Shaping a nanobody against spermidine N1-acetyltransferase

The target is a spermidine N1-acetyltransferase from Gammaproteobacteria, or possibly one domain of it. The site centres on a helical stretch from Ser4 to Arg16, where Ala12 and Met15 lie among charged side chains. Nearby are an acidic patch, made of Asp25, Asp26 and Asp28, and a segment carrying Pro74 and Arg77. Every structure and effect described here is a model's prediction, plausible but not checked by experiment.

Target sequence: MSYSEIESLIKAEQMRQKKSFIDTDDIDKYIFKIKSNAEFITHYTSGQCAGFIAFYCNEPTKKIAFITLVLLAPEFRGKGLASNLINYVIEHCKKNKFEKCSLEVRKDNLSAIKLYEKHGFKIKQDCDAKLLMSISF

Starting nanobody sequence: EVQLVESGGGLVQPGGSLRLSCAASGRTSSILVMGWFRQAPGQEREFVALIILINGITDYSDSAKGRFTISRDNAKNTVYLQMNSLKPEDTGVYFCAASLNIRSSESYWGQGTQVTVSS

Structure prediction before any mutation:
Amino acid sequence: MSYSEIESLIKAEQMRQKKSFIDTDDIDKYIFKIKSNAEFITHYTSGQCAGFIAFYCNEPTKKIAFITLVLLAPEFRGKGLASNLINYVIEHCKKNKFEKCSLEVRKDNLSAIKLYEKHGFKIKQDCDAKLLMSISF
Amino acid sequence: EVQLVESGGGLVQPGGSLRLSCAASGRTSSILVMGWFRQAPGQEREFVALIILINGITDYSDSAKGRFTISRDNAKNTVYLQMNSLKPEDTGVYFCAASLNIRSSESYWGQGTQVTVSS
Repeated sequence: MSYSEIESLIKAEQMRQKKSFIDTDDIDKYIFKIKSNAEFITHYTSGQCAGFIAFYCNEPTKKIAFITLVLLAPEFRGKGLASNLINYVIEHCKKNKFEKCSLEVRKDNLSAIKLYEKHGFKIKQDCDAKLLMSISF
Repeated sequence: EVQLVESGGGLVQPGGSLRLSCAASGRTSSILVMGWFRQAPGQEREFVALIILINGITDYSDSAKGRFTISRDNAKNTVYLQMNSLKPEDTGVYFCAASLNIRSSESYWGQGTQVTVSS
């Protein structure tokens, strides 16, 4: 897994969207946190990192896994890649006997919300700008 | 530290073309992403295009798609913005930006180059 390609995708999207992507004053601290604590599944197309999913799945009680970031390079969006990545995480959670998987998504990201609902995630909490969505196993 | 120097701006007629360059110097091996922003008078800087240096992945604003092309020459630590089919609304100061892999919460910026599209 190439962390420099992952870091590059994150920083490119943060450059494009600023706080609309990740609401932080310190993107390097966020990247350090996920590199240190999250698990990653990366998809490559023709030798390029086309996208990845980062998730926390090391909680000792195995109650709740958490998807912290799903990010695709712009040219690979809308081609089913995100569905594949989400499905890998779901199967990983089932194999490791987690009870549920949760995520947060911006309310205005309608395509992502629809994608998560397709995979069985349900809206559990409605905050100002974000939704908490979960799937139970 | 990284320094960014833009060049290639100028006056051009609607429908014309310009090619901007951004040369990076200093700690250039730390640069992950380079991009272009523009700013019209009284407006906020707006994203135009970016390129990831390690693998060449690009992204464009809606206004740039189909008319502008960002490219790189890693050997010269330089990125280019080829601007075709220019319109008066493309007028502004174009800034090069870089995001690094070292600890920094700020992007690095050049001083800008003026692009004016006018008959």

Residues are numbered sequentially along each chain, without an antibody numbering scheme. All mutations are in the binder, and each mutant is built on and compared with the template, the best design so far.

Q: The binder's Thr58, in CDR2, only grazes the target's Pro74. What does p.Thr58Asp do?

A: It is predicted to be neutral, and the template stays. Aspartate grazes Pro74 just as threonine does, so the position is probably too peripheral for the added charge to matter.

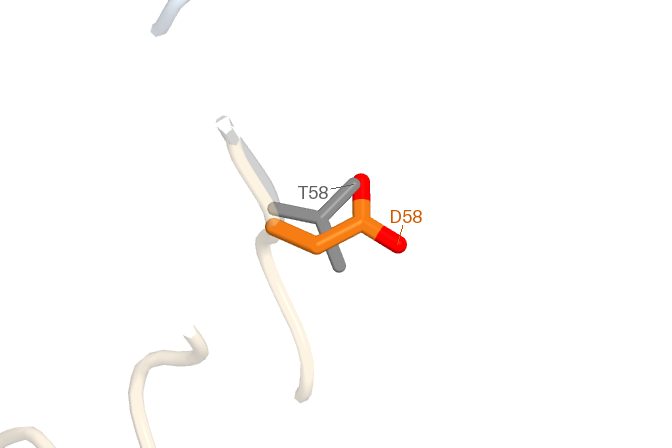
Close-up of p.Thr58Asp, with the old side chain gray and the new one orange; target residues, blue in these views, are too distant to appear. Throughout, dashed lines are the polar contacts of just the one model drawn; only those that persist from model to model count as bonds in the text.

Q: In CDR1, Val33 rests against the target's Lys11, Ala12 and Met15, while Ala98 in CDR3 just reaches Met15. How does p.Val33Ile + p.Ala98Leu fare?

A: The pair is predicted to be strongly deleterious, leaving no reliable model of the complex. Both side chains grow near Met15, so crowding is plausible, but this mutant alone cannot say which is responsible.

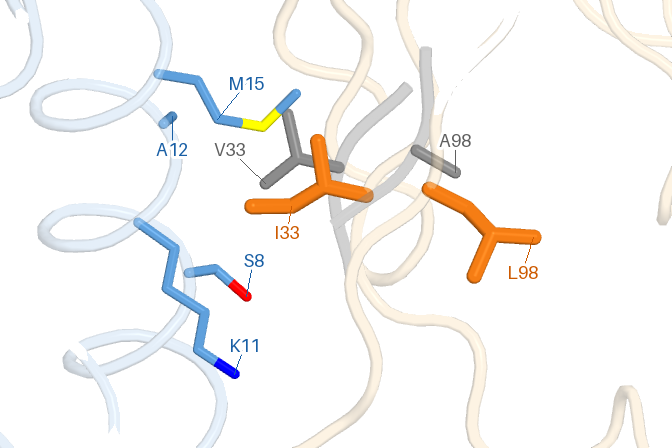
Close-up of p.Val33Ile + p.Ala98Leu with target residues Ser8, Lys11, Ala12 and Met15.

Q: Ser99, in CDR3, brushes the target's Lys11 and Met15. What follows from p.Ser99Tyr?

A: A strongly deleterious effect is predicted, and the binder can no longer be placed with confidence. A broad, rigid ring may not fit between the loop and the helix.

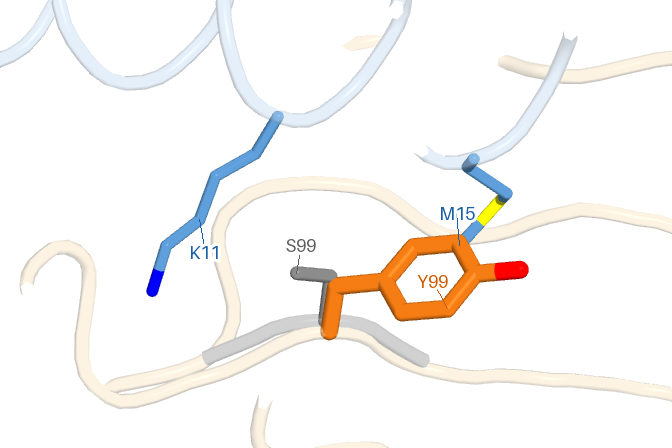
Close-up of p.Ser99Tyr, overlaid on the template's pose, with target residues Lys11 and Met15.

Q: Later in CDR3, Ser107 makes glancing contact with the target's Met15. What is the effect of p.Ser107Gln?

A: It is predicted to be beneficial, and this mutant becomes the template. Glutamine is longer but still only skims Met15 here, so the contacts do not explain the gain.

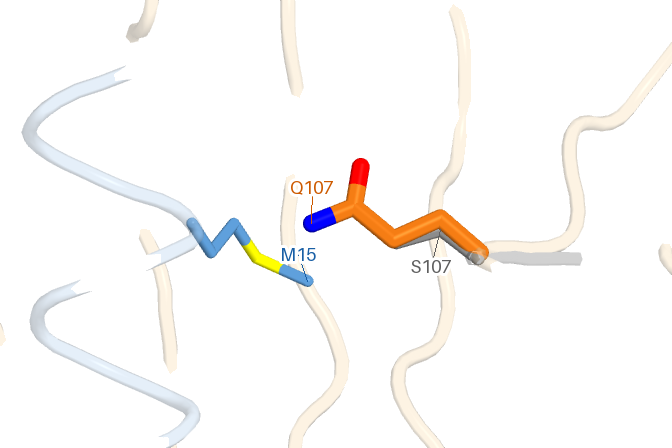
Close-up of p.Ser107Gln with target residue Met15.

Q: Leu50, in CDR2, lies against the target's Ala12 and Met15. What happens with p.Leu50Tyr?

A: The mutation is predicted to be beneficial and joins Gln107 in the template. Tyrosine keeps Ala12, trades Met15 for Arg16 and hydrogen-bonds to Glu13. Elsewhere, the binder's Leu32 now meets Ser8, and its Asp59 gains a salt bridge to Arg77. A ring with a polar tip probably suits this spot because it can cover nonpolar surface while reaching a charged neighbour.

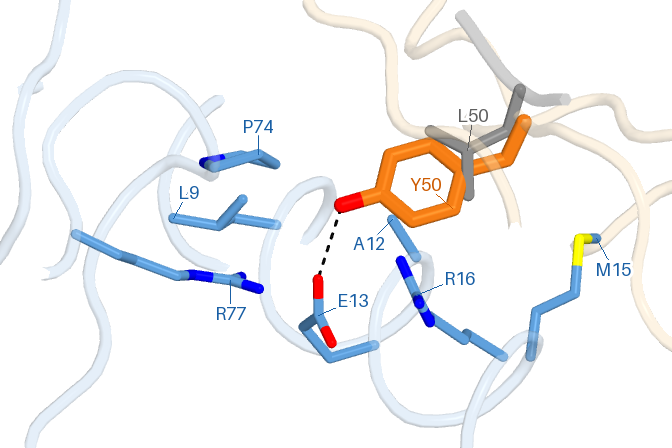
Close-up of p.Leu50Tyr with target residues including Ala12, Glu13, Met15 and Arg16.

Q: Asp59, in CDR2, forms salt bridges with the target's Arg16 and Arg77 and leans on Pro74, though it sits near the like-charged Glu13. Ile102, in CDR3, grazes Lys11 and Asp28. What does p.Asp59Ile + p.Ile102Ser bring?

A: This mutant is predicted to be strongly deleterious, with no dependable binding pose. Isoleucine cannot pair with the arginines, which may cost more than relieving repulsion from Glu13 gains. The serine could also contribute.

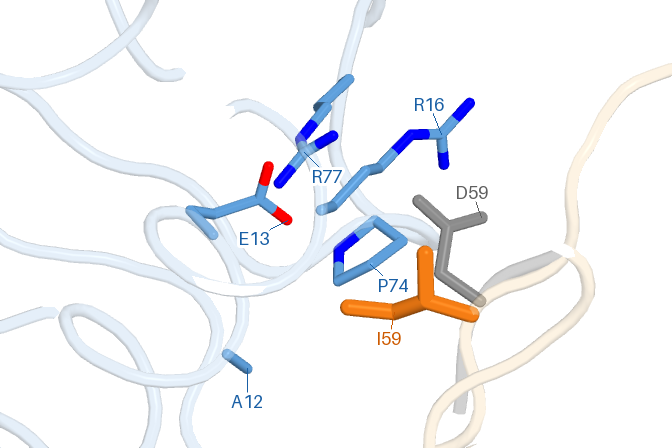
Close-up of p.Asp59Ile, overlaid on the template's pose, with target residues including Glu13, Arg16, Pro74 and Arg77.

Q: Ile57, also in CDR2, sits against the target's Pro74. How does the design respond to p.Ile57Phe?

A: The prediction is strongly deleterious. Phenylalanine touches the target's Gln48, Ala73, Glu75 and Phe76, but no longer packs against Pro74. Wider contact need not be better contact, and the ring may be too large to sit where isoleucine does.

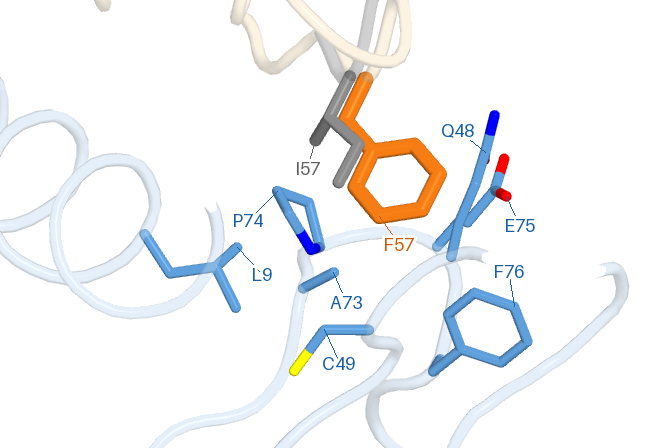
Close-up of p.Ile57Phe with target residues including Gln48, Ala73, Pro74, Glu75 and Phe76.

Q: Val33 still rests on the target's Lys11, Ala12 and Met15. What does p.Val33Ile do by itself?

A: Alone, it is predicted to be strongly deleterious, and no trustworthy pose emerges. Isoleucine adds just one carbon, which suggests a very close fit against the helix. This mutation could account for the earlier result with p.Ala98Leu, whose own effect remains unknown.

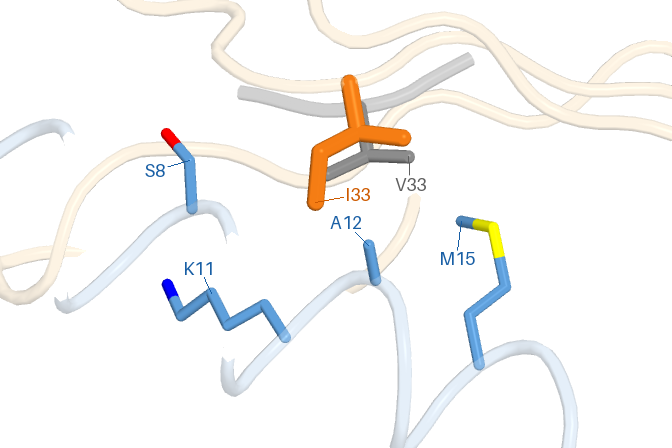
Close-up of p.Val33Ile with target residues Ser8, Lys11, Ala12 and Met15.

Q: Back at Ile57 and its contact with the target's Pro74, what comes of p.Ile57Leu?

A: It is predicted to be deleterious, though less so than phenylalanine. Leucine settles on Glu75 instead of Pro74, and the binder's Asp59 loses its salt bridge to Arg77. Leucine and isoleucine are the same size, so shape seems to matter too: isoleucine's branch near the backbone may be what fits the proline.

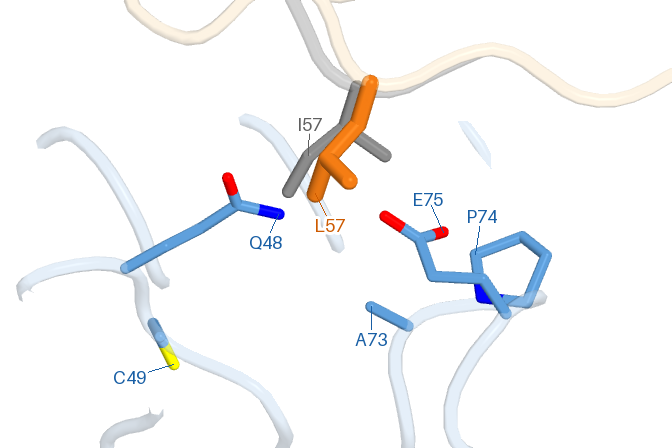
Close-up of p.Ile57Leu with target residues including Ala73, Pro74 and Glu75.

Q: Tyr50 covers the target's Ala12 and Arg16 and hydrogen-bonds to Glu13. Where does p.Tyr50Gln lead?

A: The change is predicted to be strongly deleterious, and the model finds no convincing complex. Glutamine can form hydrogen bonds, but it lacks the nonpolar bulk of both leucine and tyrosine. That bulk is probably the basic requirement, with the polar tip a bonus.

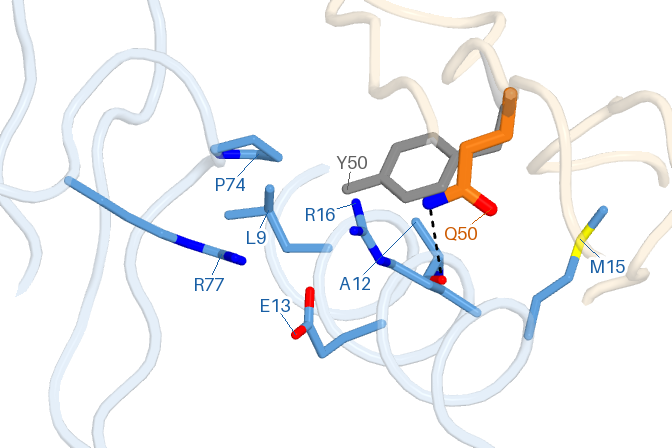
Close-up of p.Tyr50Gln with target residues including Ala12, Glu13 and Arg16.

Q: Leu100, in CDR3, makes a backbone hydrogen bond to the target's Lys11. What is the consequence of p.Leu100Pro?

A: A deleterious effect is predicted. The hydrogen bond survives, so the contacts offer no explanation. Proline restricts the backbone and may strain the loop.

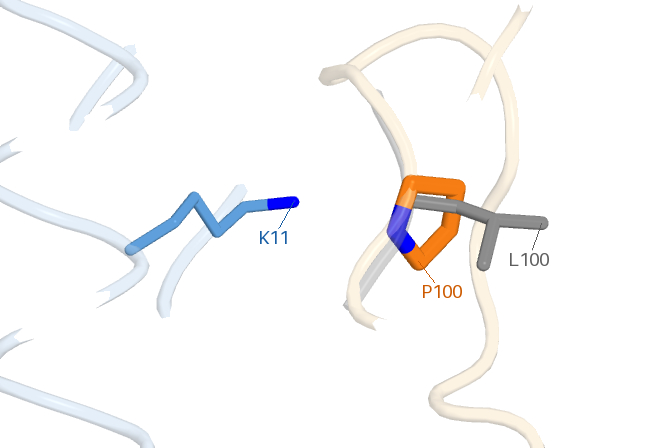
Close-up of p.Leu100Pro with target residue Lys11.

Q: Gly35, in CDR1, is just within reach of the target's Met15, and Thr58 skims Pro74. How does p.Gly35Met + p.Thr58Val turn out?

A: Together they are predicted to be deleterious. Val58 remains peripheral, while Met35 presses on the target's Met15 and Arg16. The binder's Trp109 gains contact with Met15 and its Tyr50 with Glu13, but Val33 loses Lys11 and Met15, and Tyr50 loses Arg16. The new methionine may displace existing packing, although neither mutation is tested alone.

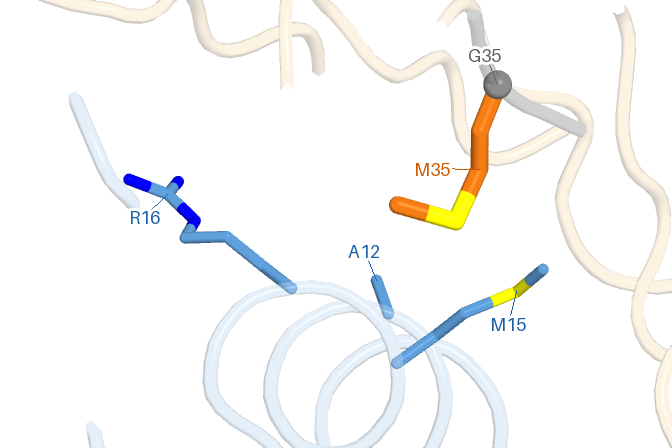
Close-up of p.Gly35Met with target residues Ala12, Met15 and Arg16.

Q: Asp59 pairs with the target's Arg16 and Arg77, touches Pro74 and lies near Glu13. What about p.Asp59Tyr?

A: This is predicted to be strongly deleterious, and the binder's position becomes uncertain. Tyrosine, like isoleucine earlier, is bulkier and uncharged. With no second mutation involved, the result supports the idea that the arginines need a compact acidic partner.

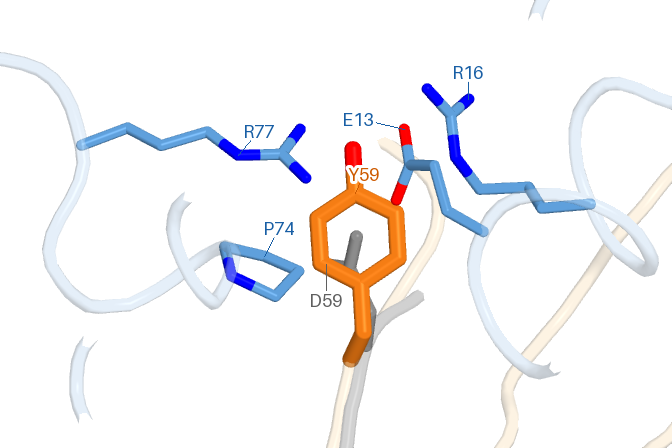
Close-up of p.Asp59Tyr with target residues Glu13, Arg16, Pro74 and Arg77.

Q: Leu100 holds the target's Lys11 through a backbone hydrogen bond. What results from p.Leu100Gly?

A: The mutation is predicted to be neutral and is not carried forward. The bond persists, and the binder's Tyr50 adds packing against Glu13. The leucine side chain thus seems dispensable, which fits the idea that proline's drawback is its backbone constraint.

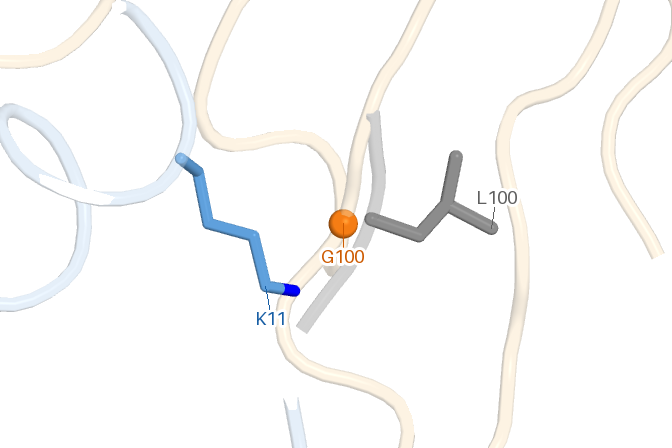
Close-up of p.Leu100Gly with target residue Lys11.

Q: Leu32, in CDR1, lies on the target's Glu7 and Ser8. How does p.Leu32Tyr compare?

A: It is predicted to be strongly deleterious, yielding no credible pose. Although the neighbouring target residues are polar, there may be too little room for a long, rigid tyrosine.

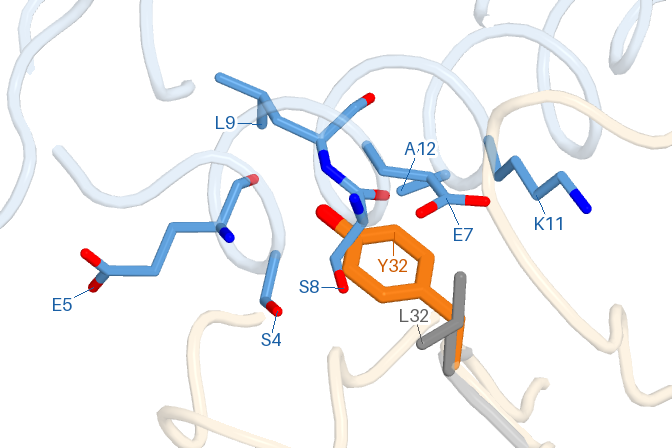
Close-up of p.Leu32Tyr, overlaid on the template's pose, with target residues including Glu7, Ser8 and Lys11.

Q: In the current template, Ser99 rests against the target's Lys11, and Arg103, also in CDR3, grazes Asp28. What does p.Ser99Met + p.Arg103Gly do?

A: The pair is predicted to be beneficial, and both mutations enter the template. Met99 lies against Lys11 and Met15, Gly103 remains marginally in touch with Asp28, and the binder's Tyr50 gains packing on Glu13. A slender, flexible methionine may fill space that tyrosine cannot, but glycine could also help the loop settle, so the credit cannot be assigned.

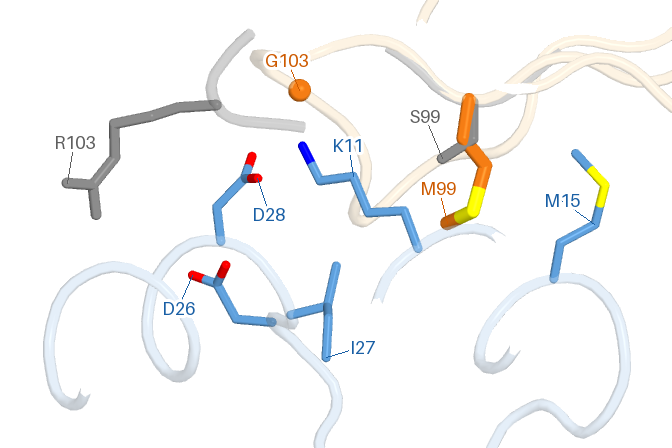
Close-up of p.Ser99Met + p.Arg103Gly with target residues including Lys11, Met15 and Asp28.

Q: Gly35 is barely in contact with the target's Met15, while Met99 lies against Lys11 and Met15. What is the outcome of p.Gly35Val + p.Met99Phe?

A: A strongly deleterious effect is predicted, with no reliable placement of the binder. Either mutation could crowd Met15, since earlier mutants with a ring at 99 or a side chain at 35 also lose ground.

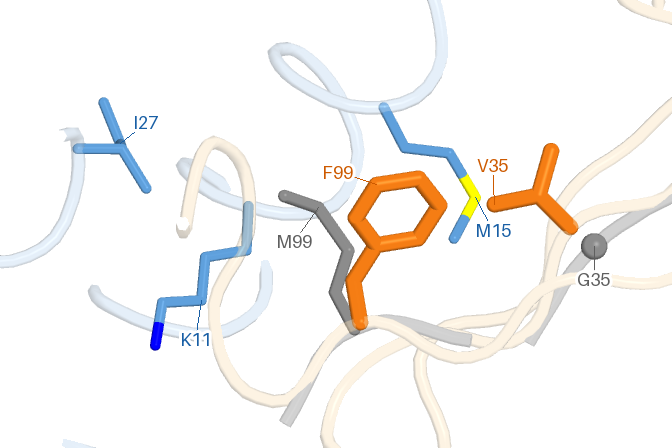
Close-up of p.Gly35Val + p.Met99Phe, overlaid on the template's pose, with target residues Lys11, Met15 and Ile27.

The best design overall is p.Leu50Tyr + p.Ser99Met + p.Arg103Gly + p.Ser107Gln. It is predicted to be far better than the starting nanobody, and its interface is modelled with confidence.

Final sequence: EVQLVESGGGLVQPGGSLRLSCAASGRTSSILVMGWFRQAPGQEREFVAYIILINGITDYSDSAKGRFTISRDNAKNTVYLQMNSLKPEDTGVYFCAAMLNIGSSEQYWGQGTQVTVSS

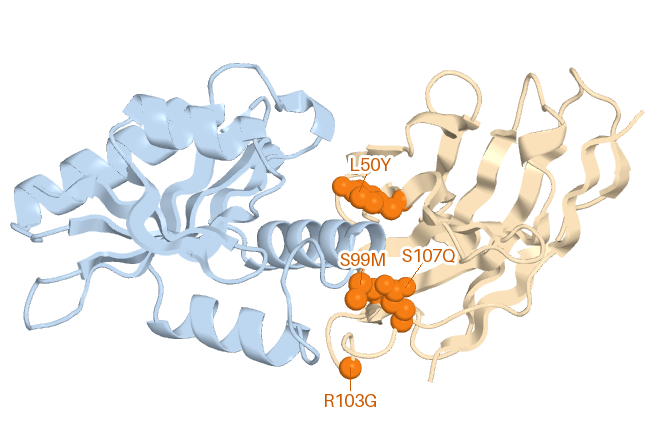
The whole final complex, with the target pale blue, the binder pale orange and the side chains that differ from the start as orange spheres.

For this target, the predictions favor a binder that fits closely along the Ser4 to Arg16 helix. On the binder, that means leucine at 32, a compact valine at 33 and, at 50, a tyrosine that covers Ala12 and Arg16 while bonding to Glu13. The target's Met15 is surrounded by the binder's Val33, Phe37, Met99 and Gln107, with the flexible Met99 supported only in combination with Gly103. Beside the helix, the predictions favor isoleucine at 57 for Pro74 and aspartate at 59 for Arg16 and Arg77.

Unmutated binder residues complete the modelled interface. Phe47 meets Arg16, Ile52 and Ile54 line the helix, Asn55 bonds to Glu5, and Ser104 and Ser105 bond to the acidic patch. Position 58 tolerates aspartate, and position 100, which works through its backbone, tolerates glycine.

The predictions argue against rings at binder positions 32, 57 and 99, extra bulk at 33, leucine at 57, glutamine at 50, loss of the acid at 59 and proline at 100. Less certainly, they favor leaving Gly35 without a side chain.